Editing a minibinder against a helix-turn-helix domain protein from Roseobacteraceae

The target is a helix-turn-helix domain protein from Roseobacteraceae.

Target sequence: MATKPYKNKKRGTGRHVQLPEWLQSSEAWSTLKPGPRALYIELKRRFNGSNNGHIILSHRDAENALNVHRNTVGGWFKELEERGFIRLTQAPHLGPSGIGKASVWSLDELPTDDMQPALKRFMSWRKKTKPPHKKQDTPSQ

Starting minibinder sequence: SSEVDDFIDDELEAIENGEADHMIIFMFKLEDGKWKGLMYSPPYQDQIMDSKQARKYYPKVKKVAKEKGGKVRKNKKGVITFTFSQ

Computed backbone of the complex, before any changes:
């Protein structure tokens, strides 16, 4: 296979957040509503290449970053957790000085900062088939 | 072991030739005299290196990172991470 060197080094594009196709094509992602998608991107903005397992994002900071009202993001965090995109590493708590400590997260997409392979639990997530809507329960015979 | 070596060599060659079309991460740690290593190259399975492989590939990855602008960091747990973005 012939390969080409880059003709130019990248210039001035700055940092970016990649959302790979293999993640986006998963049922877990493709059936997400816009809010949880935006929250995932905000979490991944804070991934620096070596801090997966120590990504800091409180509910308040997420609300501020996403320009949404109080109590909007809680359900979005839970949705991402349930679908296997993120895992809570440390819950919020008061530190020794009485200052609140923010939630700390791990992204399933990536290896952890202690060298565990990427779990990618979202790759095996499936939307549950809802039971048939019925006005009658058929008794077991 | 030769399948892990072949895959890592292929990914390093792709990085060197500018053909990597996805993010590749290498992680290394020297712990208790033994090297540990991992290559993350989605969508493929993560490649876990044995101690001999990790010792062999750490200097190769370090050289490629220097030559091709890979990002390098070391965290408090002693894990050295090389990240190559497309």
């Amino acid at each position: 296979m012939a390969t080409k060197p880059y003709k130019n080094k990248k210039r001035g594009t700055g940092r970016h957040v990649q959302l790979p196709e293999w993640l986006q094509s998963s049922e877990a992602w493709s059936t997400l509503k816009p809010g949880p998608r935006a929250l995932y991107i905000e979490l991944k903005r804070r991934f620096n290449g070596s801090n997966n397992g120590h990504i800091i994002l409180s509910h308040r900071d997420a609300e501020n970053a996403l320009n949404v009202h109080r109590n909007t993001v809680g359900g979005w965090f839970k949705e991402l957790e349930e679908r296997g995109f993120i895992r809570l590493t440390q819950a919020p708590h008061l530190g020794p000085s009485g200052i609140g400590k923010a939630s700390v997260w791990s992204l399933d997409e990536l290896p952890t900062d202690d060298m565990q392979p990427a779990l990618k639990r979202f790759m095996s997530w499936r939307k549950k088939t809802k039971p048939p809507h019925k006005k009658q329960d058929t008794p077991s015979q | 072991s030769s399948e892990v070596d072949d895959f890592i060599d292929d990914e390093l060659e792709a990085i060197e030739n500018g053909e990597a079309d996805h993010m590749i991460i290498f992680m290394f740690k020297l712990e208790d005299g033994k090297w540990k290593g991992l290559m993350y190259s989605p969508p493929y399975q993560d490649q876990i290196m044995d101690s001999k492989q990790a010792r062999k590939y750490y200097p190769k990855v370090k050289k490629v990172a220097k030559e091709k602008g890979g990002k390098v960091r070391k965290n408090k747990k002693g894990v050295i991470t090389f990240t190559f973005s497309q």

Both the structures and the effects on binding described here were computed from models, and none of them has been tested in the laboratory.

1. Round 1 took the starting design as its parent sequence and made three edits, F7Y, G18D and R73T. F7, on the binder's first helix, and G18, in the loop after it, had no lasting contact with the target. R73, on the fourth strand, hydrogen-bonded to the target's S50 and rested against it. Modelled against the target, the F7Y, G18D, R73T variant showed roughly no change in predicted affinity, so the parent sequence stayed as it was. T73 kept the hydrogen bond to S50 but lost the packing, while D18 came only loosely near the target's K7 and N8. Threonine is smaller than arginine but still polar, which may be why the hydrogen bond survived.

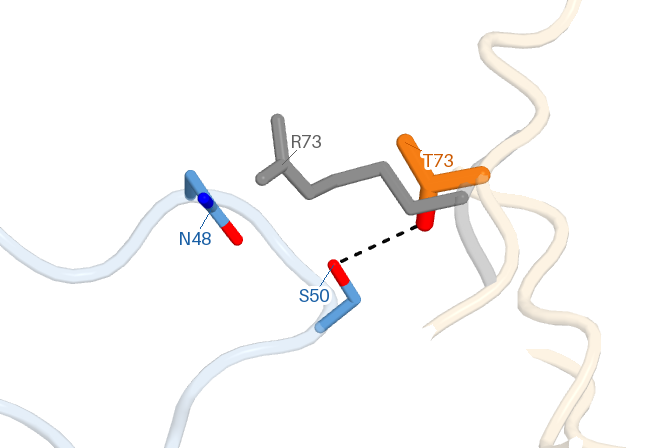
Close-up of R73T near the target's N48 and S50, with the old side chain in gray, the new one in orange and the target's residues in blue. In every panel, a dashed line is a polar contact in that particular model; only those that persist from model to model count as bonds in the text.

2. Round 2 paired N17Y with L38V. N17, at the end of the first helix, touched nothing on the target. L38, on the second strand, sat in a greasy patch made by the target's P111, M115 and P117. It seems from the predictions that N17Y and L38V together were strongly unfavorable to binding, and the parent sequence was kept. The model no longer found a dependable placement for the binder, so no new contacts can be read. Valine is smaller than leucine and may have filled the patch less well, but the two edits came together and neither can be singled out.

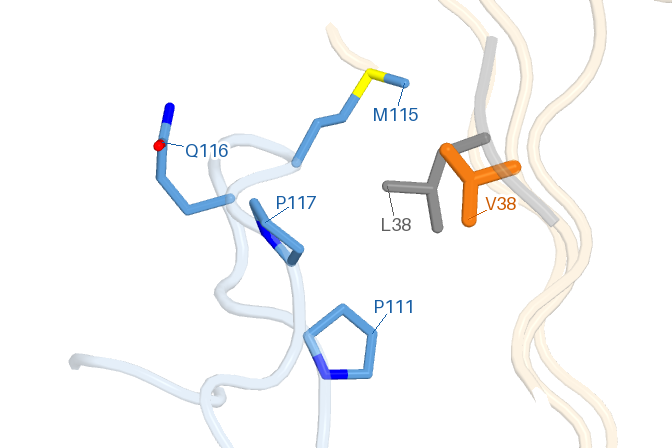
Close-up of L38V with the target's P111, M115, Q116 and P117.

3. Round 3 tried L38V again, this time with V79I. L38 still covered P111, M115 and P117, and V79, on the fifth strand, leaned on M115 as well. It would seem that this pair left predicted affinity for the target lower, a plain loss, and neither edit was carried forward. V38 made only light contact with P111 and M115, while I79 reached both D114 and M115. The binder also shifted: its Y40 now bonded to E109's side chain instead of its backbone, P43 let go of W22, and D46 let go of P117. The smaller valine again offers a likely reason, though V79I may have contributed.

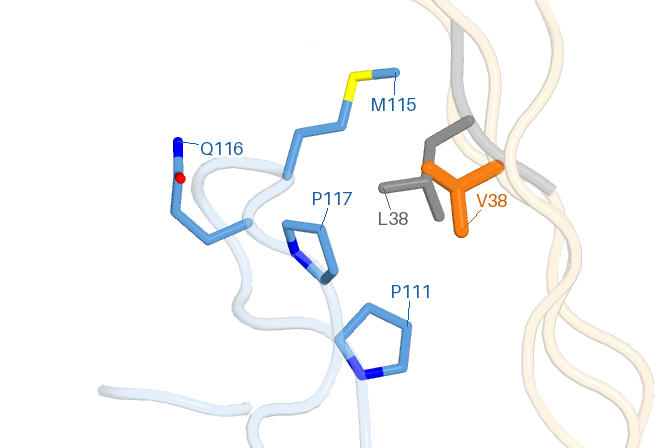
Close-up of L38V with the target's P111, M115, Q116 and P117.

4. Round 4 combined N17D, G18D and N75Y. N17 and G18 had no steady contact with the target. N75, on the fourth strand, used its side chain to hydrogen-bond to the backbone of the target's D113. Should these three edits be made, recognition of the target was predicted to deteriorate badly, and the parent sequence stood. The modelled complex was too uncertain to show what the new residues did. Tyrosine is much bulkier than asparagine and may not have suited the place beside D113. G18D had been tolerated in round 1, but N17D had not been tried before, so the cause remains open.

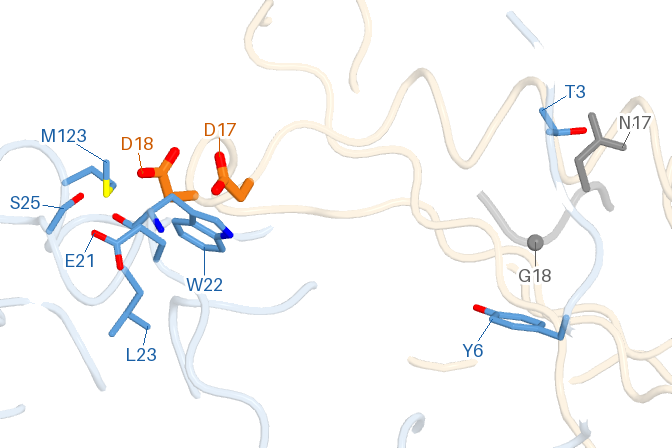
Close-up of N17D and G18D, with the variant laid onto the earlier design's pose, near the target's W22, L23 and M123.

5. Round 5 changed three strand residues with F28G, L38F and Y40Q. F28 only grazed the target's M115. L38 held its patch of P111, M115 and P117. Y40, beside it on the second strand, hydrogen-bonded to the backbone of E109 and packed against E109, L110, P111 and A118. All told, the triple variant was predicted to bind the target far more weakly, and none of it was kept. No reliable pose emerged, so the new contacts are unknown. Glutamine is polar but lacks tyrosine's aromatic ring, which may have cost packing at position 40. The phenylalanine and glycine edits could equally have done harm.

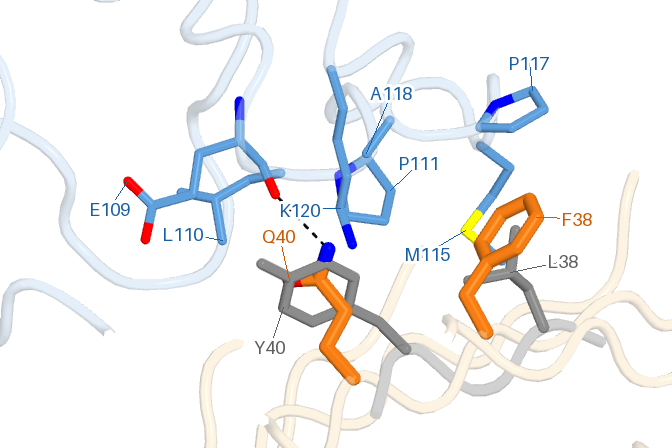
Close-up of Y40Q and L38F with the target's E109, L110, P111, M115 and P117.

6. Round 6 made the edits Y40I, P42Y and R73Q. Y40 had the same bond to E109's backbone and the same broad packing as before. P42, in the loop after the second strand, pressed on the target's W22, and R73 bonded to and packed on S50. In this binder, the trio sharply reduced predicted binding, and the parent sequence was unchanged. I40 touched only P111, and Y42 moved to Q18 and L110. Q73 kept both of the arginine's contacts. Elsewhere in the shifted pose, M27 left P111, L38 left P117 and P43 left W22. Isoleucine has no hydroxyl group, so its side chain could not replace tyrosine's hydrogen bond, a likely part of the loss.

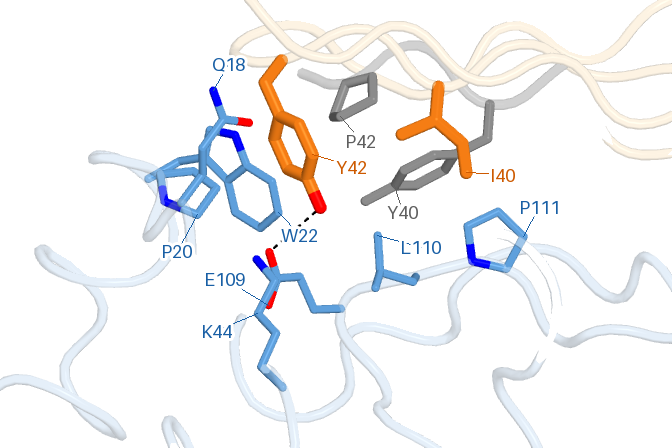
Close-up of Y40I and P42Y with the target's Q18, W22, E109, L110 and P111.

7. Round 7 joined N75Q to V79L. N75 bonded to the backbone of the target's D113, and V79 packed on M115. The N75Q, V79L variant, modelled against the target, showed a plain loss in predicted affinity, and it was set aside. L79 still packed on M115. Q75, however, gave up D113 and bonded instead to the backbone of S50, also packing there. Glutamine's side chain is longer than asparagine's, which may explain the change of partner. That makes N75Q the more visible disturbance, although the round did not test it alone.

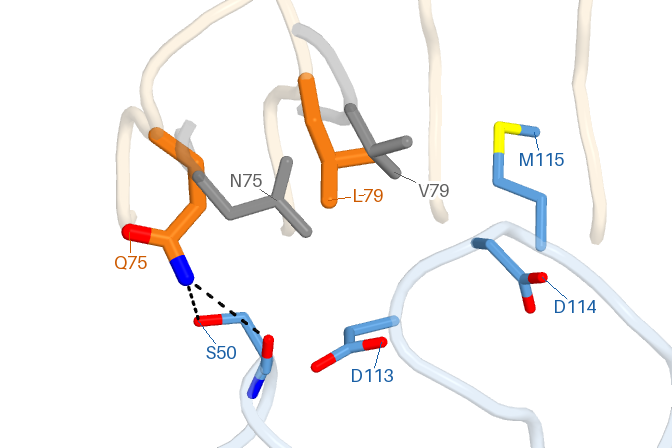
Close-up of V79L and N75Q with the target's S50, D113, D114 and M115.

8. Round 8 edited two neighbors on the second strand, L38V and Y40L. L38 covered P111, M115 and P117, while Y40 bonded to E109's backbone and packed on E109, L110, P111 and A118. It seems that L38V and Y40L, placed together in the parent sequence, were very unfavorable to predicted binding, so both were dropped. The model could not place the binder with any certainty. Leucine is greasy like part of tyrosine but cannot hydrogen-bond through its side chain, and valine is smaller than leucine. Either change may have weakened this strand's hold.

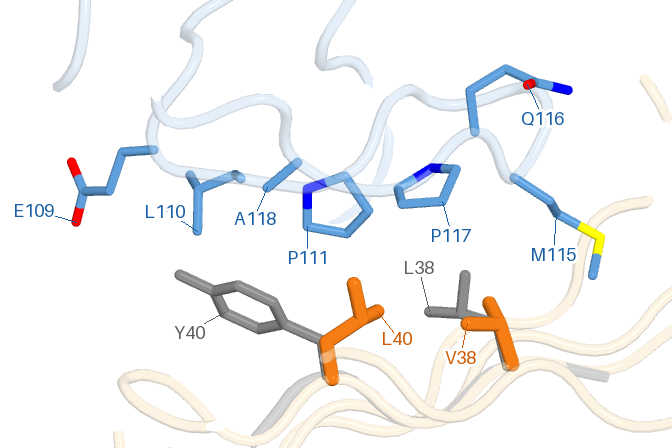
Close-up of Y40L and L38V with the target's E109, L110, P111, M115 and P117.

9. Round 9 introduced N17L and D21K. N17 closes the first helix and D21 lies in the following loop; neither had a steady contact with the target. It would seem that this pair left predicted affinity for the target higher, a plain gain, and both edits were carried into the new parent sequence. Yet L17 and K21 made no lasting contact either. The one recorded addition was at R73, whose side chain now bonded to the backbone of N48. The contacts therefore do not explain the gain, and the two edits cannot be separated.

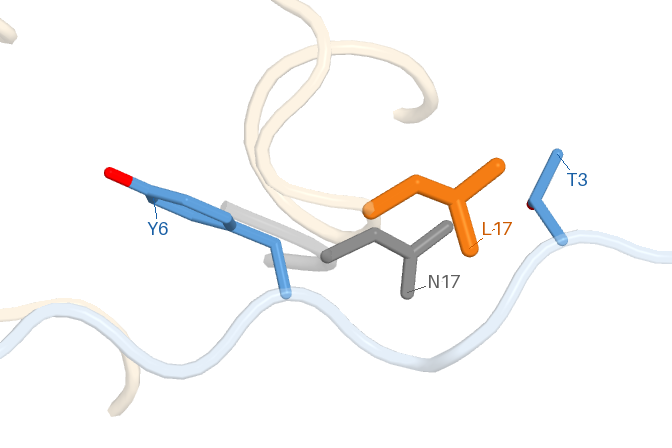
Close-up of N17L near the target's T3 and Y6.

10. Round 10 made a single edit, H22Y, in the new parent sequence. H22, in the loop before the first strand, had no steady contact with the target. Should H22Y be made, recognition of the target was predicted to improve plainly, and the edit was carried forward. Y22 now packed on the target's P20 and W22. Tyrosine's large aromatic ring is well suited to lying against tryptophan and proline, so this contact is a reasonable explanation. Because the edit was made alone, the predicted gain belongs to it.

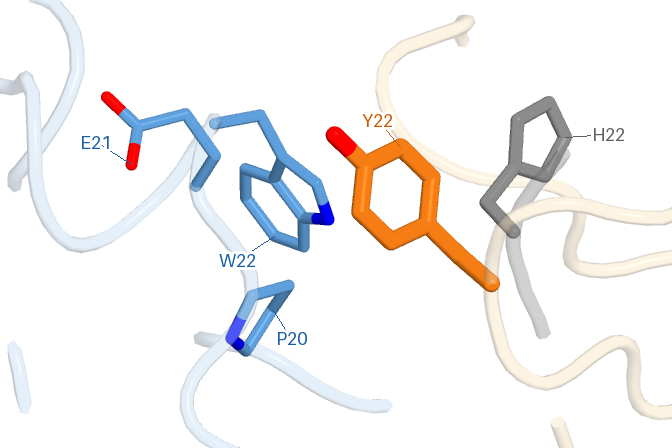
Close-up of H22Y with the target's P20, E21 and W22.

11. Round 11 brought together F7I, T83V and Q86N. F7 did not touch the target. T83, on the fifth strand, lightly met G49, and Q86, at the binder's very end, lightly met Q18. All told, this variant was predicted to bind the target far more weakly, and the parent sequence was retained. The pose was not dependable enough to reveal new contacts. Valine lacks threonine's hydroxyl group, so some polar contact near G49 may have been lost, but the round cannot say which of the three edits mattered.

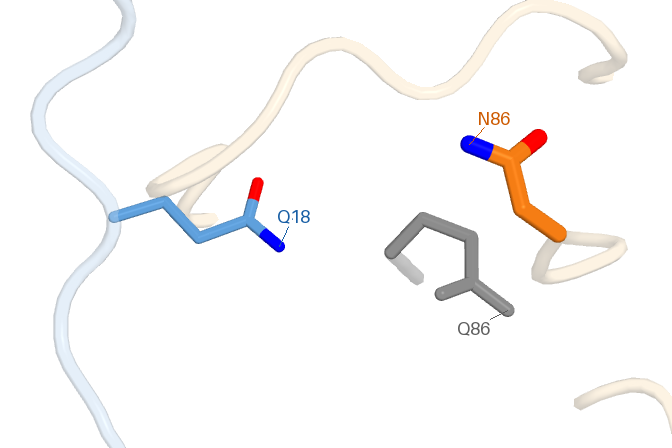
Close-up of Q86N, with the variant laid onto the earlier design's pose, near the target's Q18.

12. Round 12 paired R73K with Q86N. R73 now bonded to the backbone of N48 and packed on N48 and S50; Q86 had its light contact with Q18. In this binder, the pair did not noticeably alter predicted binding, and the parent sequence was left alone. K73 packed only on S50, while N86 formed a hydrogen bond with Q18. Lysine keeps arginine's positive charge, which may help explain why the swap was tolerated.

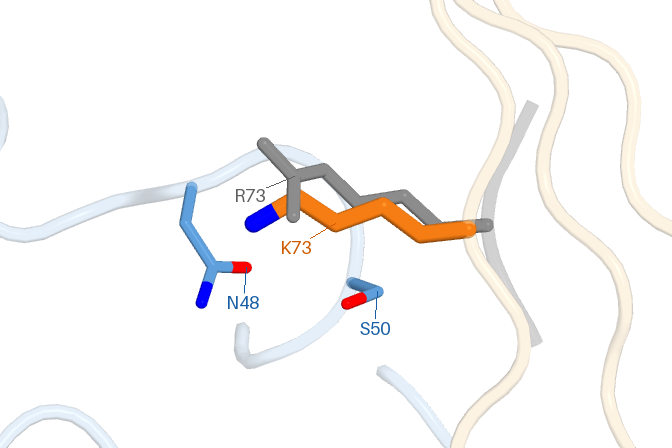
Close-up of R73K with the target's N48 and S50.

13. Round 13 tested Q86N by itself. Q86 again had only its slight contact with the target's Q18. Modelled against the target, the Q86N variant showed about the same predicted affinity, so it was not adopted. N86 touched H16 and Q18, both lightly. Asparagine and glutamine carry the same polar group on side chains of different length, a modest change that fits the flat result. It also suggests that Q86N alone did not cause the collapse in round 11.

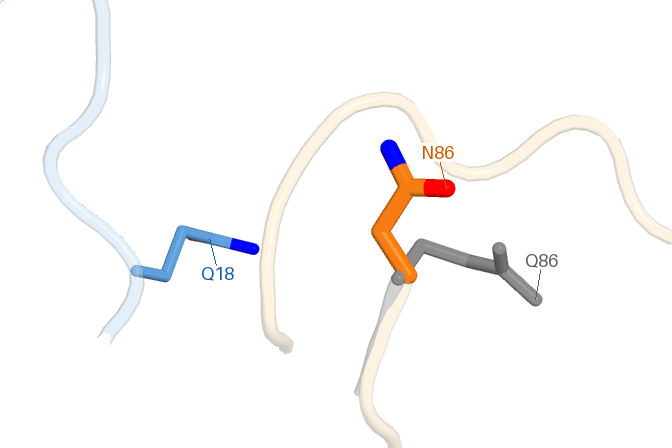
Close-up of Q86N with the target's Q18.

14. Round 14 combined S51D with R73K. S51, on the binder's second helix, had no steady contact with the target, while R73 held N48's backbone and packed on N48 and S50. It seems that S51D and R73K were inconsequential for predicted binding, or nearly so, and the parent sequence continued. D51 still touched nothing. K73 kept the bond to N48's backbone and the packing on S50, in keeping with lysine's similar charge and reach.

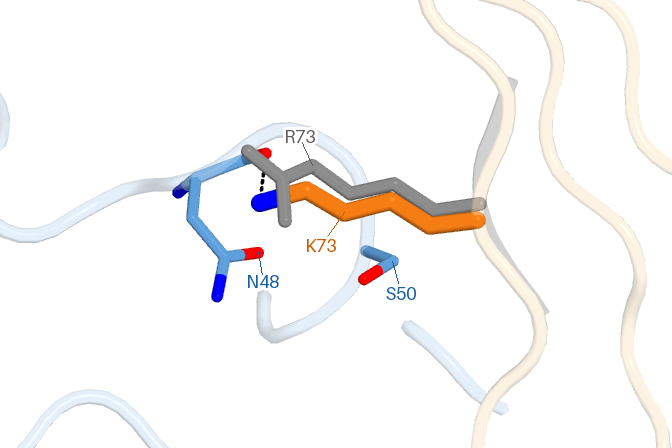
Close-up of R73K with the target's N48 and S50.

15. Round 15 set R73K beside K77N. R73 had its contacts with N48 and S50, and K77, in the loop before the fifth strand, formed a salt bridge with the target's D113. It would seem that the pair left predicted affinity about where it was, and neither edit was kept. K73 packed on S50 alone, and N77 only brushed D113. Asparagine is uncharged and cannot form a salt bridge, so the flat result suggests that this charge pair added little to the prediction.

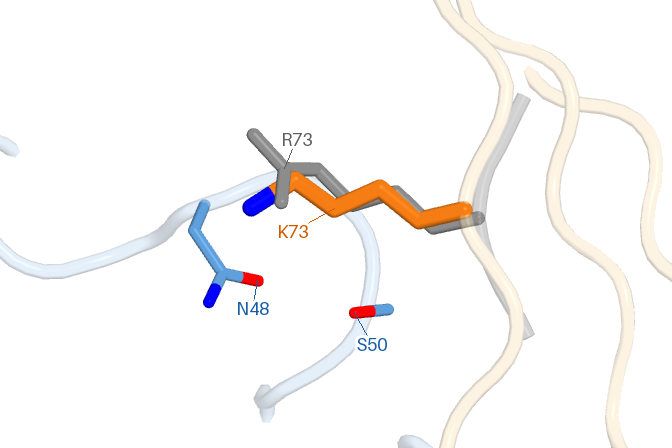
Close-up of R73K with the target's N48 and S50.

16. Round 16 made P42D, D46N and S85N together. P42 packed on the target's W22. D46, on the third strand, packed on P117 and bonded to the backbone of A118. S85, near the binder's end, had no steady contact. Should all three be made, recognition of the target was predicted to improve plainly, and all three were carried forward. D42 kept its packing on W22 and added a hydrogen bond to it. N46 held its earlier contacts and also packed on A118, while N85 used its backbone to bond to Q18. The pose shifted: M23 gained F47 and L110, M27 gained T112, and Y22 and P43 lost their packing on W22. Aspartate's side chain can hydrogen-bond where proline's cannot, which may have helped, though the credit is shared among the three.

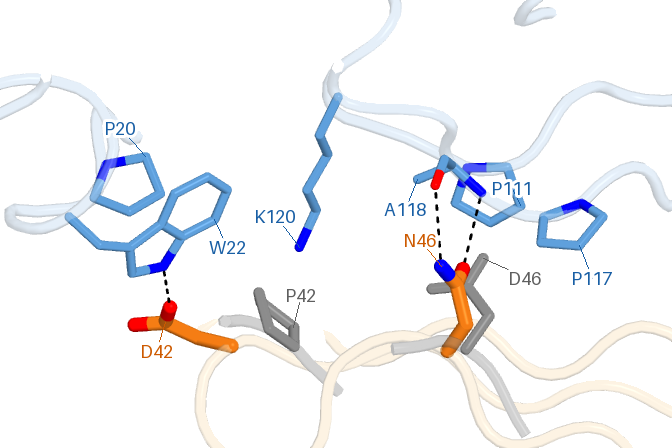
Close-up of D46N and P42D with the target's W22, P111, P117, A118 and K120.

17. Round 17 applied Q45M, N46M and R73N to that parent sequence. Q45, on the third strand, hydrogen-bonded to the target's K120. N46 bonded to A118's backbone and packed on P117 and A118, and R73 packed on S50. All told, the triple variant was predicted to bind the target far more weakly, and it was not kept. M45 packed on W22 and M46 on P111 and P117, but both hydrogen bonds were gone. N73 stayed on S50. Nearby, L38 and I48 lost P117, and Y40 lost A118. Methionine is greasy where the earlier side chains were polar, a likely reason for the loss at this edge.

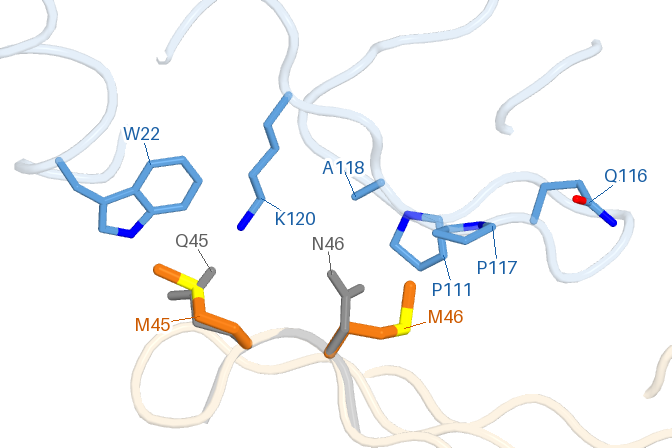
Close-up of N46M and Q45M, with the old binder laid onto the new pose, near the target's W22, P111, P117, A118 and K120.

The overall best was the parent sequence from round 16, carrying N17L, D21K, H22Y, P42D, D46N and S85N. Its predicted binding was far better than the starting design's, and its modelled interface was confident.

Final minibinder sequence: SSEVDDFIDDELEAIELGEAKYMIIFMFKLEDGKWKGLMYSDPYQNQIMDSKQARKYYPKVKKVAKEKGGKVRKNKKGVITFTFNQ

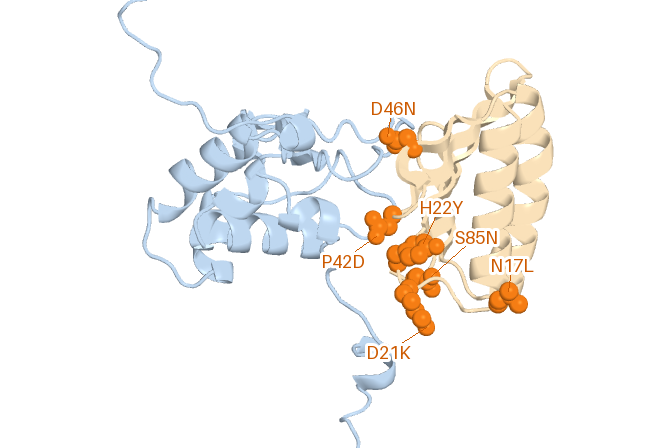
The whole final complex, with the target in pale blue, the binder in pale orange and the side chains that differ from the start as orange spheres.

What this target wants from a binder, as far as the predictions go, is a greasy center with polar contacts around it. The center is the target's P111, M115 and P117. The binder's L38 covers all three, helped by M27, I48 and V79. The predictions favor keeping leucine at 38: valine and phenylalanine appeared only in variants that lost ground, though always with other edits. Changes at V79 also coincided with losses, with the same doubt.

Y40 appears to need both its ring and its hydroxyl group, since it packs on L110, P111 and A118 while bonding to E109's backbone. Glutamine, isoleucine and leucine there all came with large predicted losses, again in company. N75 is best left as asparagine, whose side chain reaches D113's backbone; tyrosine and glutamine both accompanied declines.

Along the edge near W22, A118 and K120, the predictions favor polar side chains: aspartate at 42, glutamine at 45 and asparagine at 46. Methionine at 45 and 46 is best avoided. An aromatic residue at 22 helped when tested alone, even though its contacts with P20 and W22 did not outlast the later shift in pose.

Other positions look more forgiving. R73 tolerated threonine and lysine near S50, and Q86N and K77N changed little. N17L and D21K came with a gain that the contacts leave unexplained, a reminder that residues away from the interface can still matter to a prediction.